How does a protein get a grip on a surface built largely from small aliphatic side chains, threonine and glycine? That is the problem posed by this site on the cell shape-determining protein MreC from Branchiibius, where strands and neighbouring loops offer a mix of nonpolar surface and polar backbone.

Target sequence: MAAAATLGIAVVDQASPHLFTPVRDVAADVWSPLQRAAGSTDERVRTLTEQRDAATRQLADAQQLRADRAAVEKLLGSSAAAGHTLRAAQVIAFETNPKTAVVQRITLDVGSNNGIHQDRAVISADGLVGRVTAVAKTSCEVTLVTDPSSVVAARVGSGVLGTVTGRSPTGVAAHPPGDVSVIVVAGGQVARGDQVTTLGSLGGTPYPPGLVIGTVTAVDPASDTRAPSATVRPAIDLSSLDVVGVLTS

Starting design, a helical minibinder of 93 residues: HHDDDDDDDDDEELRRMLLRAIRRLIALLVAYLRSPDRERIAAQIRDYVDELIRNPRVRRKMDAIFYFLRAQFPSYKEARELIRELMRAYRRR

Folding the sequences together gives this model.
């Protein structure tokens, strides 16, 4: 009977199935190896296979729940979350620009049933992801900072005011795919390496002040006919998001 | 000698004028959103923009200013619509 060999870790005579799985110590009863003819043996093999498959699914589910909890704990403990009430959410879809593969929108597994409102900031542990732009009962759509329609009032370095936009400024070379631009409105010079943070939206939503957007990686050539501008690399890898937080207050 | 330093003073003065313009426009847009007489406030905003663009150095910055104001009022459709109208109007001049 090869069925016992198929269930190697659950070899019940010698095996201690409960030593290999926390699954309720059930595997120890796996067989009367003996006499019930080949048909009875075949049914026992089928039953043991079904039990193994169920236990495997339970282990995979538990591992996913542990990974999700760790990601949520990292988000809740982050400096980006400090001082904010948020709802953790899992990304369930990505929308990309078909020509550049840049992710521009995501869908989250939370909606109005979970207290989600339009025009709320979305963060990860390391900074700003985007804002909620559509809400259904059980899901919502987030427009990312890389989306051409995204505009975010920002501070560059310690005192420069500008606008972060997913659209490249007119008259300069386009920012690399996955980067964004900042257009300076007031307050001095921008330098490579400057941190870019949200300035804070009027009325408090969607963007509170002080969320990290990214870092300046290139300053566009000076012009007497254009506002100064620069390329900003987002702090977050927006193409690989998993768990994010929607600000709820 | 003050003439020799005028370029540095002019740049700092422009920076102060731009910051003052932004603060004033934000205050007027807030008043616009809160007012039962929005057209009166919109007229004040238009008059102020007309004053600002008389200075060519400020005029060259007006696109960046309007873009920044749009970013400051992301949840206010009426403000975004007025800003779009202001941009269209000043560009015709």
């Amino acid at each position: 009977m090869a069925a016992a060999a198929t269930l190697g870790i659950a070899v019940v005579d010698q095996a201690s199935p409960h030593l290999f799985t926390p699954v309720r110590d059930v595997a120890a009863d796996v067989w009367s190896p003996l006499q019930r003819a080949a048909g009875s043996t075949d049914e026992r093999v089928r039953t043991l296979t079904e039990q193994r498959d169920a236990a495997t699914r339970q282990l995979a589910d538990a591992q996913q729940l542990r990974a999700d909890r760790a990601a949520v704990e990292k988000l809740l403990g982050s400096s980006a979350a400090a001082g904010h009430t948020l709802r953790a959410a899992q990304v369930i879809a990505f929308e990309t620009n078909p020509k550049t593969a840049v992710v521009q929108r995501i869908t989250l597994d939370v909606g109005s049933n979970n207290g989600i409102h339009q025009d709320r900031a979305v963060i990860s542990a390391d900074g700003l992801v985007g804002r909620v732009t559509a809400v259904a009962k059980t899901s919502c759509e987030v427009t990312l900072v890389t989306d051409p329609s995204s505009v975010v009032a920002a501070r560059v370095g310690s005192g420069v005011l500008g606008t972060v936009t997913g659209r490249s400024p007119t008259g300069v070379a386009a920012h690399p795919p996955g980067d964004v631009s900042v257009i300076v409105v007031a307050g001095g010079q921008v330098a490579r390496g400057d941190q870019v943070t949200t300035l804070g939206s009027l009325g408090g939503t969607p963007y509170p002040p002080g969320l990290v957007i990214g870092t300046v990686t290139a300053v566009d050539p000076a012009s007497d006919t254009r506002a100064p501008s620069a390329t900003v690399r987002p702090a977050i890898d927006l193409s690989s998001l998993d768990v994010v937080g929607v600000l709820t207050s | 000698h003050h003439d020799d330093d005028d370029d540095d003073d002019d740049d700092e003065e422009l920076r102060r004028m731009l910051l003052r313009a932004i603060r004033r426009l934000i205050a007027l847009l807030v008043a616009y959103l809160r007012s039962p007489d929005r057209e009166r406030i919109a007229a004040q905003i238009r008059d102020y923009v007309d004053e600002l663009i008389r200075n060519p150095r400020v005029r060259r910055k007006m696109d960046a200013i309007f873009y920044f104001l749009r970013a400051q009022f992301p949840s206010y459709k009426e403000a975004r619509e007025l800003i779009r109208e202001l941009m269209r109007a000043y560009r015709r001049r």

The structures below and the effect of every mutation are computed, not measured.

At the start, the binder's third helix lies against the target's strands, with Tyr67, Phe68 and Ala71 facing them. Binder Ile22, Ala64 and Ile65 gather around target Val185, while binder Val30, Phe73 and Tyr76 meet target Leu202 in a loop.

The first candidate is Phe73Tyr/Tyr76Ala, and its predicted effect on binding is unfavorable. At the end of helix 3, the new tyrosine still rests against target Leu202, but alanine in the following loop no longer reaches that leucine. Other contacts shift too, and binder Tyr67 loses its hydrogen bond to target Thr165. Uncovering part of Leu202 may be the cost, though neither mutation is tested alone. The starting design stays.

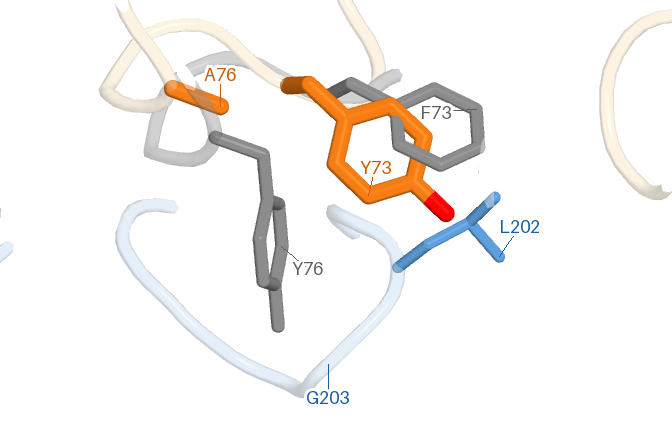
Phe73Tyr/Tyr76Ala beside target Leu202 and Gly203, with old side chains in gray, new ones in orange and target residues in blue. Each close-up shows one of several predicted models, with close polar atoms joined by dashes; the discussion ignores those that don't recur across predictions.

Asn55Asp/Tyr67Glu/Ser75Gly appears detrimental to predicted binding. Binder Tyr67 had covered target Val151, Thr163, Thr165 and Ile183, whereas glutamate only grazes the first two. In the binder's loops, Gly75 gives up most of serine's contact with target Asp119, and position 55 has no lasting contact either way. A charge is plausibly a poor substitute for a ring on this partly nonpolar patch, and the set is dropped.

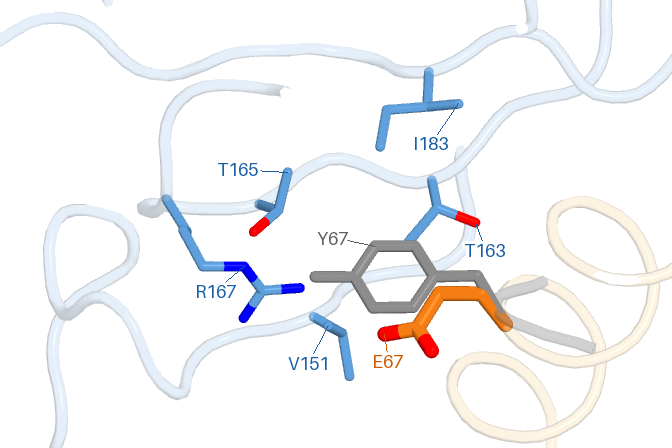
Tyr67Glu with target Val151, Thr163, Thr165, Arg167 and Ile183.

With Gln72Met, predicted binding goes up. This helix 3 residue keeps its contact with target Ala153 and its backbone-to-backbone hydrogen bond with Leu202, and now also reaches Leu199. Binder Phe68 gains a backbone hydrogen bond to target Thr163. Methionine is about as long as glutamine but has no amide to desolvate, which probably suits these nonpolar neighbours. This becomes the best design so far.

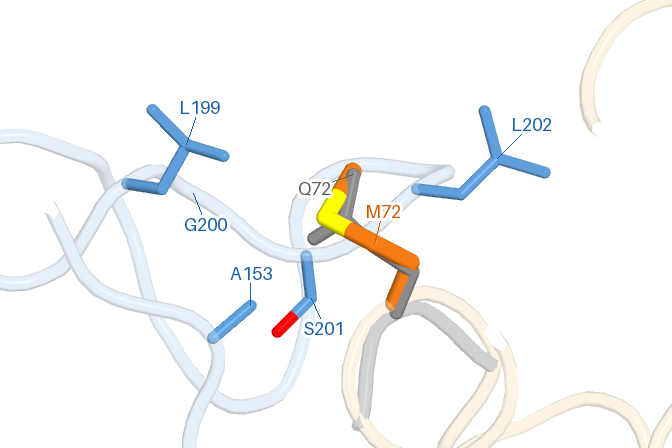
Gln72Met among target Ala153, Leu199 and Leu202.

The binder bearing Phe68Ile/Ser75His is predicted to fall far short of the best design so far. Phe68 had been nestled among target Ala153, Leu161, Gly162, Val185 and Leu199, and Ser75 was by now hydrogen bonded to the backbone of target Thr205. The candidate cannot be placed reliably, so its contacts are unknown. A short, branched isoleucine may be unable to fill the ring's space. Neither mutation is kept.

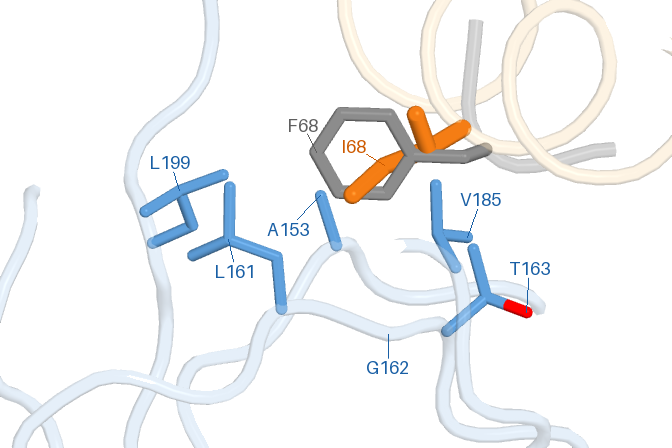
Phe68Ile with target Ala153, Leu161, Gly162, Val185 and Leu199.

Tyr67Phe/Phe68Glu gives a binder expected to be far looser, and is also discarded. The first mutation removes the hydroxyl from a residue that hydrogen bonds to target Thr165, and the second puts a carboxylate where a ring sat among aliphatic side chains. No dependable binding mode emerges. Burying a charge seems the likelier problem, but the pair does not separate the two.

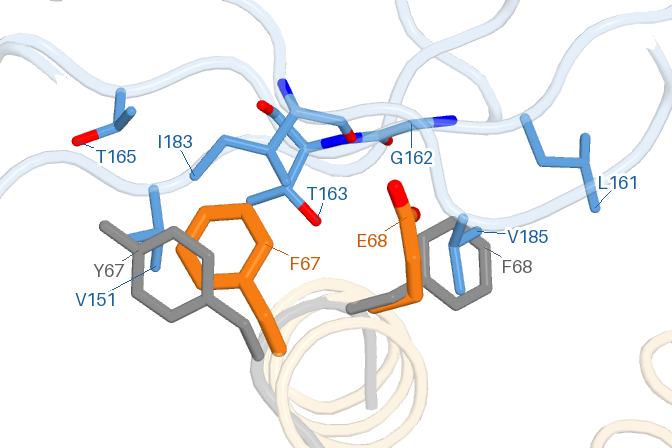
Tyr67Phe/Phe68Glu laid onto the earlier design's pose, near target Leu161, Thr163, Thr165 and Val185.

Ala64Met leaves the modelled hold on the target looser. Alanine in helix 3 sat against target Val185, while methionine contacts Ala227 instead. A few contacts appear elsewhere, but the backbone hydrogen bond from binder Phe68 to target Thr163 disappears. The longer side chain may disturb how the helix sits, so alanine stays.

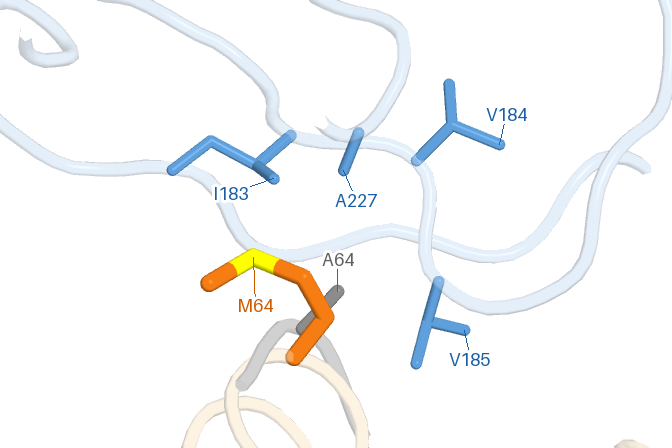
Ala64Met with target Ile183, Val184, Val185 and Ala227.

For Ile22Val/Ile65Arg, the computed effect is strongly unfavorable. The two isoleucines, from helices 1 and 3, both leaned on target Val185, and the candidate has no trustworthy placement. Shortening one and putting a charge on the other presumably spoils this nonpolar cluster. Both isoleucines are retained.

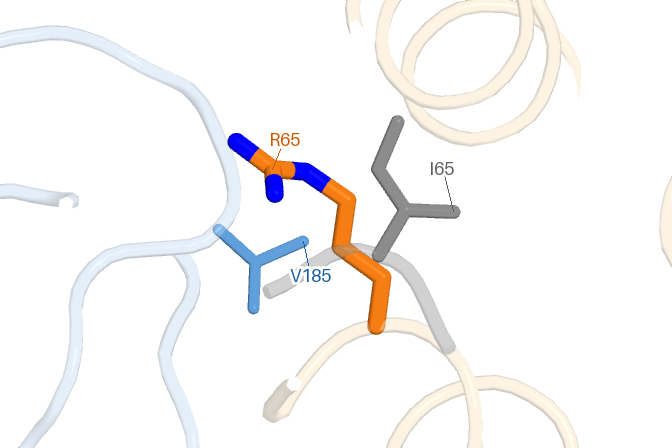
Ile65Arg beside target Val185.

Ile22Met/Phe68His/Tyr76Gln appears highly detrimental in the prediction. It alters the binder's contacts with target Val185, the patch around Ala153 and Leu202 all at once, and the resulting complex is too uncertain to read. Histidine and glutamine are more polar than the residues they replace, which could matter, but no single mutation can be blamed. None is carried forward.

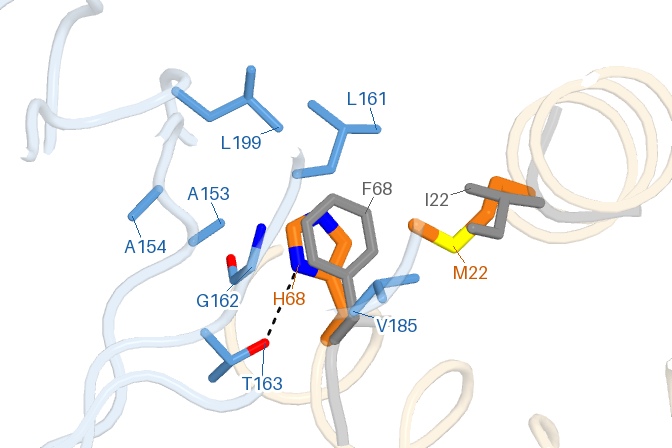
Ile22Met/Phe68His with target Ala153, Leu161, Val185 and Leu199.

With Leu19Pro/Phe73Asn, predicted binding goes down. Proline still touches target Ala186 as leucine did, but it lacks the backbone NH that a helix uses and may strain helix 1. Asparagine only brushes target Leu202, where phenylalanine made firm contact, and binder Pro74 loses target Ser201. Either mutation could be responsible, and both are dropped.

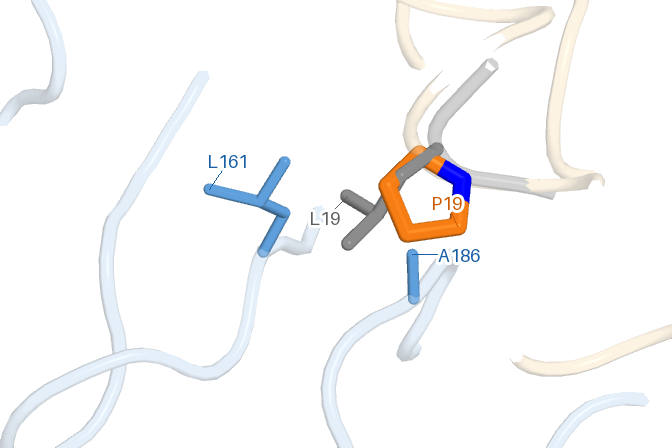
Leu19Pro near target Leu161 and Ala186.

The binder bearing Leu18Phe/Phe68Gln is predicted to perform far below the best design so far. Leu18 in helix 1 only skimmed target Val185 and Ala186, whereas Phe68 sat in the middle of the interface. That makes the lost ring the stronger suspect, although there is no reliable structure to check. The pair is set aside.

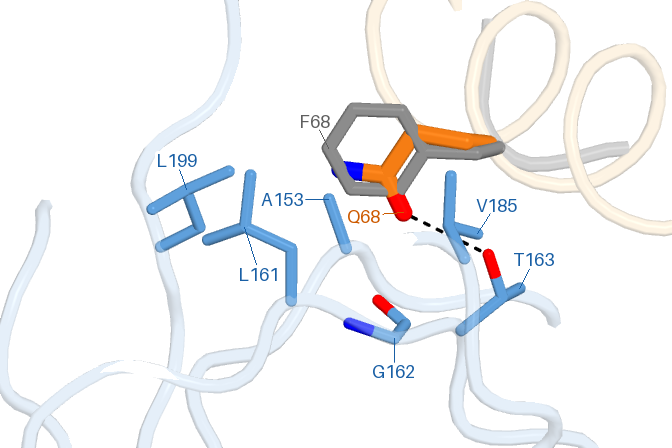
Phe68Gln among target Ala153, Leu161, Gly162, Thr163, Val185 and Leu199.

Arg15Asn/Met87Thr gives a binder expected to be tighter. In the best design so far, Arg15 of helix 1 lay against target Gly188. Asparagine instead touches Gly187 and hydrogen bonds to its backbone. Glycine leaves its backbone accessible, so a short amide is a plausible partner. Position 87 in helix 4 makes no lasting target contact before or after, though an indirect contribution is possible. Both mutations are carried forward with Gln72Met.

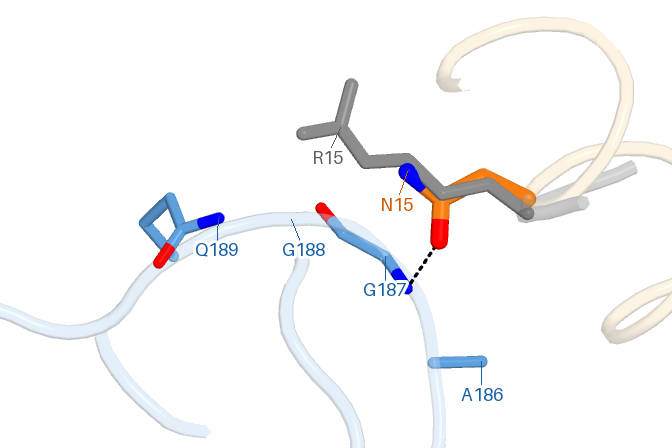
Arg15Asn beside target Ala186, Gly187, Gly188 and Gln189.

Phe68Gln on its own leaves the predicted hold far looser. Glutamine hydrogen bonds to the backbone of target Gly162 and still touches Val185, but the packing against Ala153, Leu161 and Leu199 is gone. Binder Ile22 and Ile65 also lose target Val185, and binder Met72 loses target Ala153. Here position 68 is isolated: the ring seems to seat its neighbours as well as itself, and a new hydrogen bond does not make up for it. Phenylalanine stays.

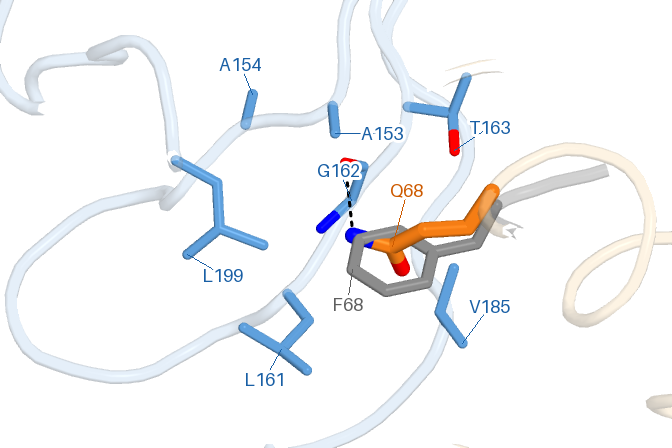
Phe68Gln with target Ala153, Leu161, Gly162, Val185 and Leu199.

The computed effect of Ile26Thr/Ala71Ile is strongly unfavorable. In helix 1, threonine loses the contact that Ile26 was making with target Leu202. Ile71 keeps alanine's contacts with target Val151, Val152 and Ala153 and adds Thr163, yet binder Ala64 and Ile65 come away from target Val185. Extra bulk may lever helix 3 out of place, though the loss at position 26 could also count. Neither is kept.

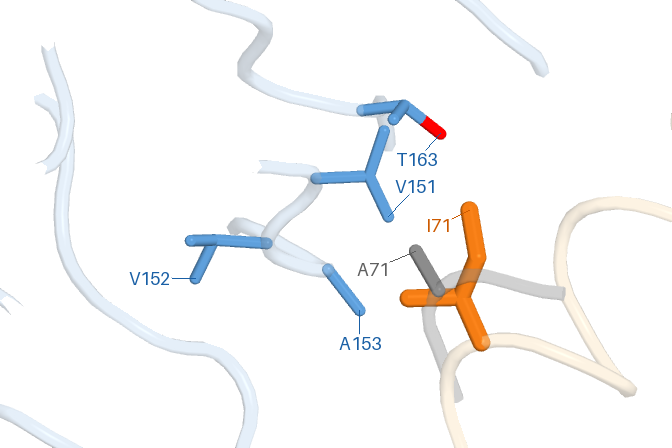
Ala71Ile against target Val151, Val152, Ala153 and Thr163.

Ala71Glu appears detrimental to modelled binding. Glutamate touches target Val151 and Ala153 but not Val152. Once again binder Ala64 and Ile65 lose target Val185, and binder Tyr67 also loses its hydrogen bond to target Thr165. Similar losses with two chemically different replacements suggest that room is limited at position 71, which remains alanine.

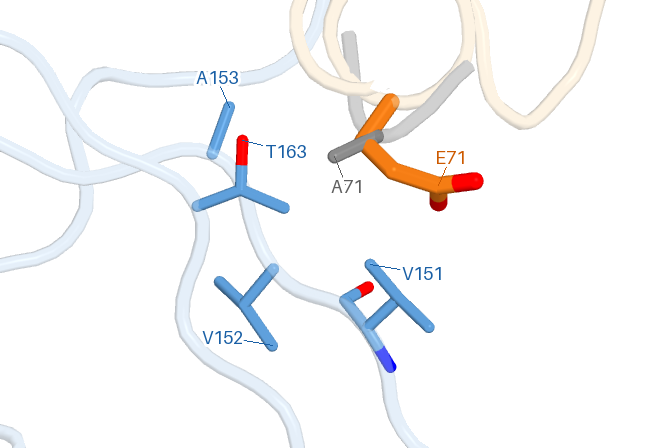
Ala71Glu against target Val151, Val152, Ala153 and Thr163.

With Tyr67Leu/Pro74Val/Glu78Asp, predicted binding rises. Leucine keeps target Thr163 and Ile183 but gives up Val151 and Thr165, including the hydrogen bond. In the loop, Val74 keeps target Pro206 and loses Ser201, while position 78 in helix 4 has no steady contact. Binder Met72 also loses target Leu199. These contacts do not explain the gain, but they show that tyrosine is dispensable at 67 in this combination. All three mutations are carried forward.

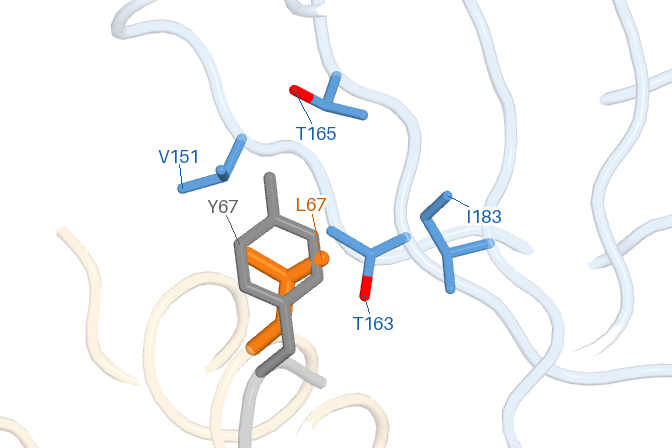
Tyr67Leu with target Val151, Thr163, Thr165 and Ile183.

Val30Ser/Tyr76Ile leaves the predicted hold about as it was. Serine in helix 1 retains little of valine's contact with target Leu202, while Ile76 rests on that leucine as tyrosine did. Binder Arg60 gains a hydrogen bond to the backbone of target Asp224. The mutations may each be tolerated or may offset one another, and they are not adopted.

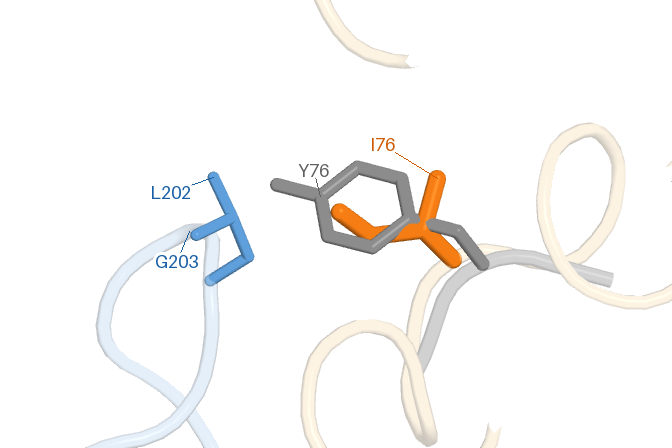
Tyr76Ile beside target Leu202 and Gly203.

The best design overall carries Arg15Asn/Tyr67Leu/Gln72Met/Pro74Val/Glu78Asp/Met87Thr. It is predicted to bind far better than the start, with a confidently modelled interface.

Final sequence: HHDDDDDDDDDEELNRMLLRAIRRLIALLVAYLRSPDRERIAAQIRDYVDELIRNPRVRRKMDAIFLFLRAMFVSYKDARELIRELTRAYRRR

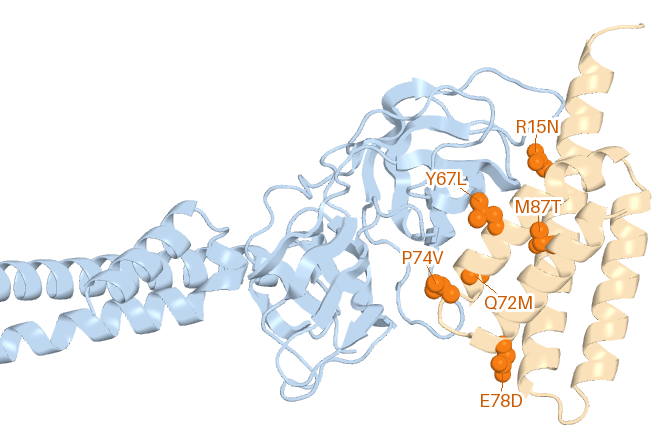
The whole final complex, with the target in pale blue, the binder in pale orange and side chains that differ from the start as orange spheres.

For this target, the predictions favor above all a phenylalanine at binder position 68, set among target Ala153, Leu161, Gly162, Val185 and Leu199. Around it they favor small alanines at 64 and 71, where helix 3 lies close to the strands, and methionine over glutamine at 72. With less certainty, because the mutations came in groups, they favor isoleucines at 22 and 65 against target Val185, leucine at 67 over target Thr163 and Ile183, asparagine at 15 by the backbone of target Gly187, and sizeable hydrophobic residues at 73 and 76 on target Leu202. They argue against replacing the central ring, adding bulk beneath helix 3, or putting charge into the nonpolar contacts.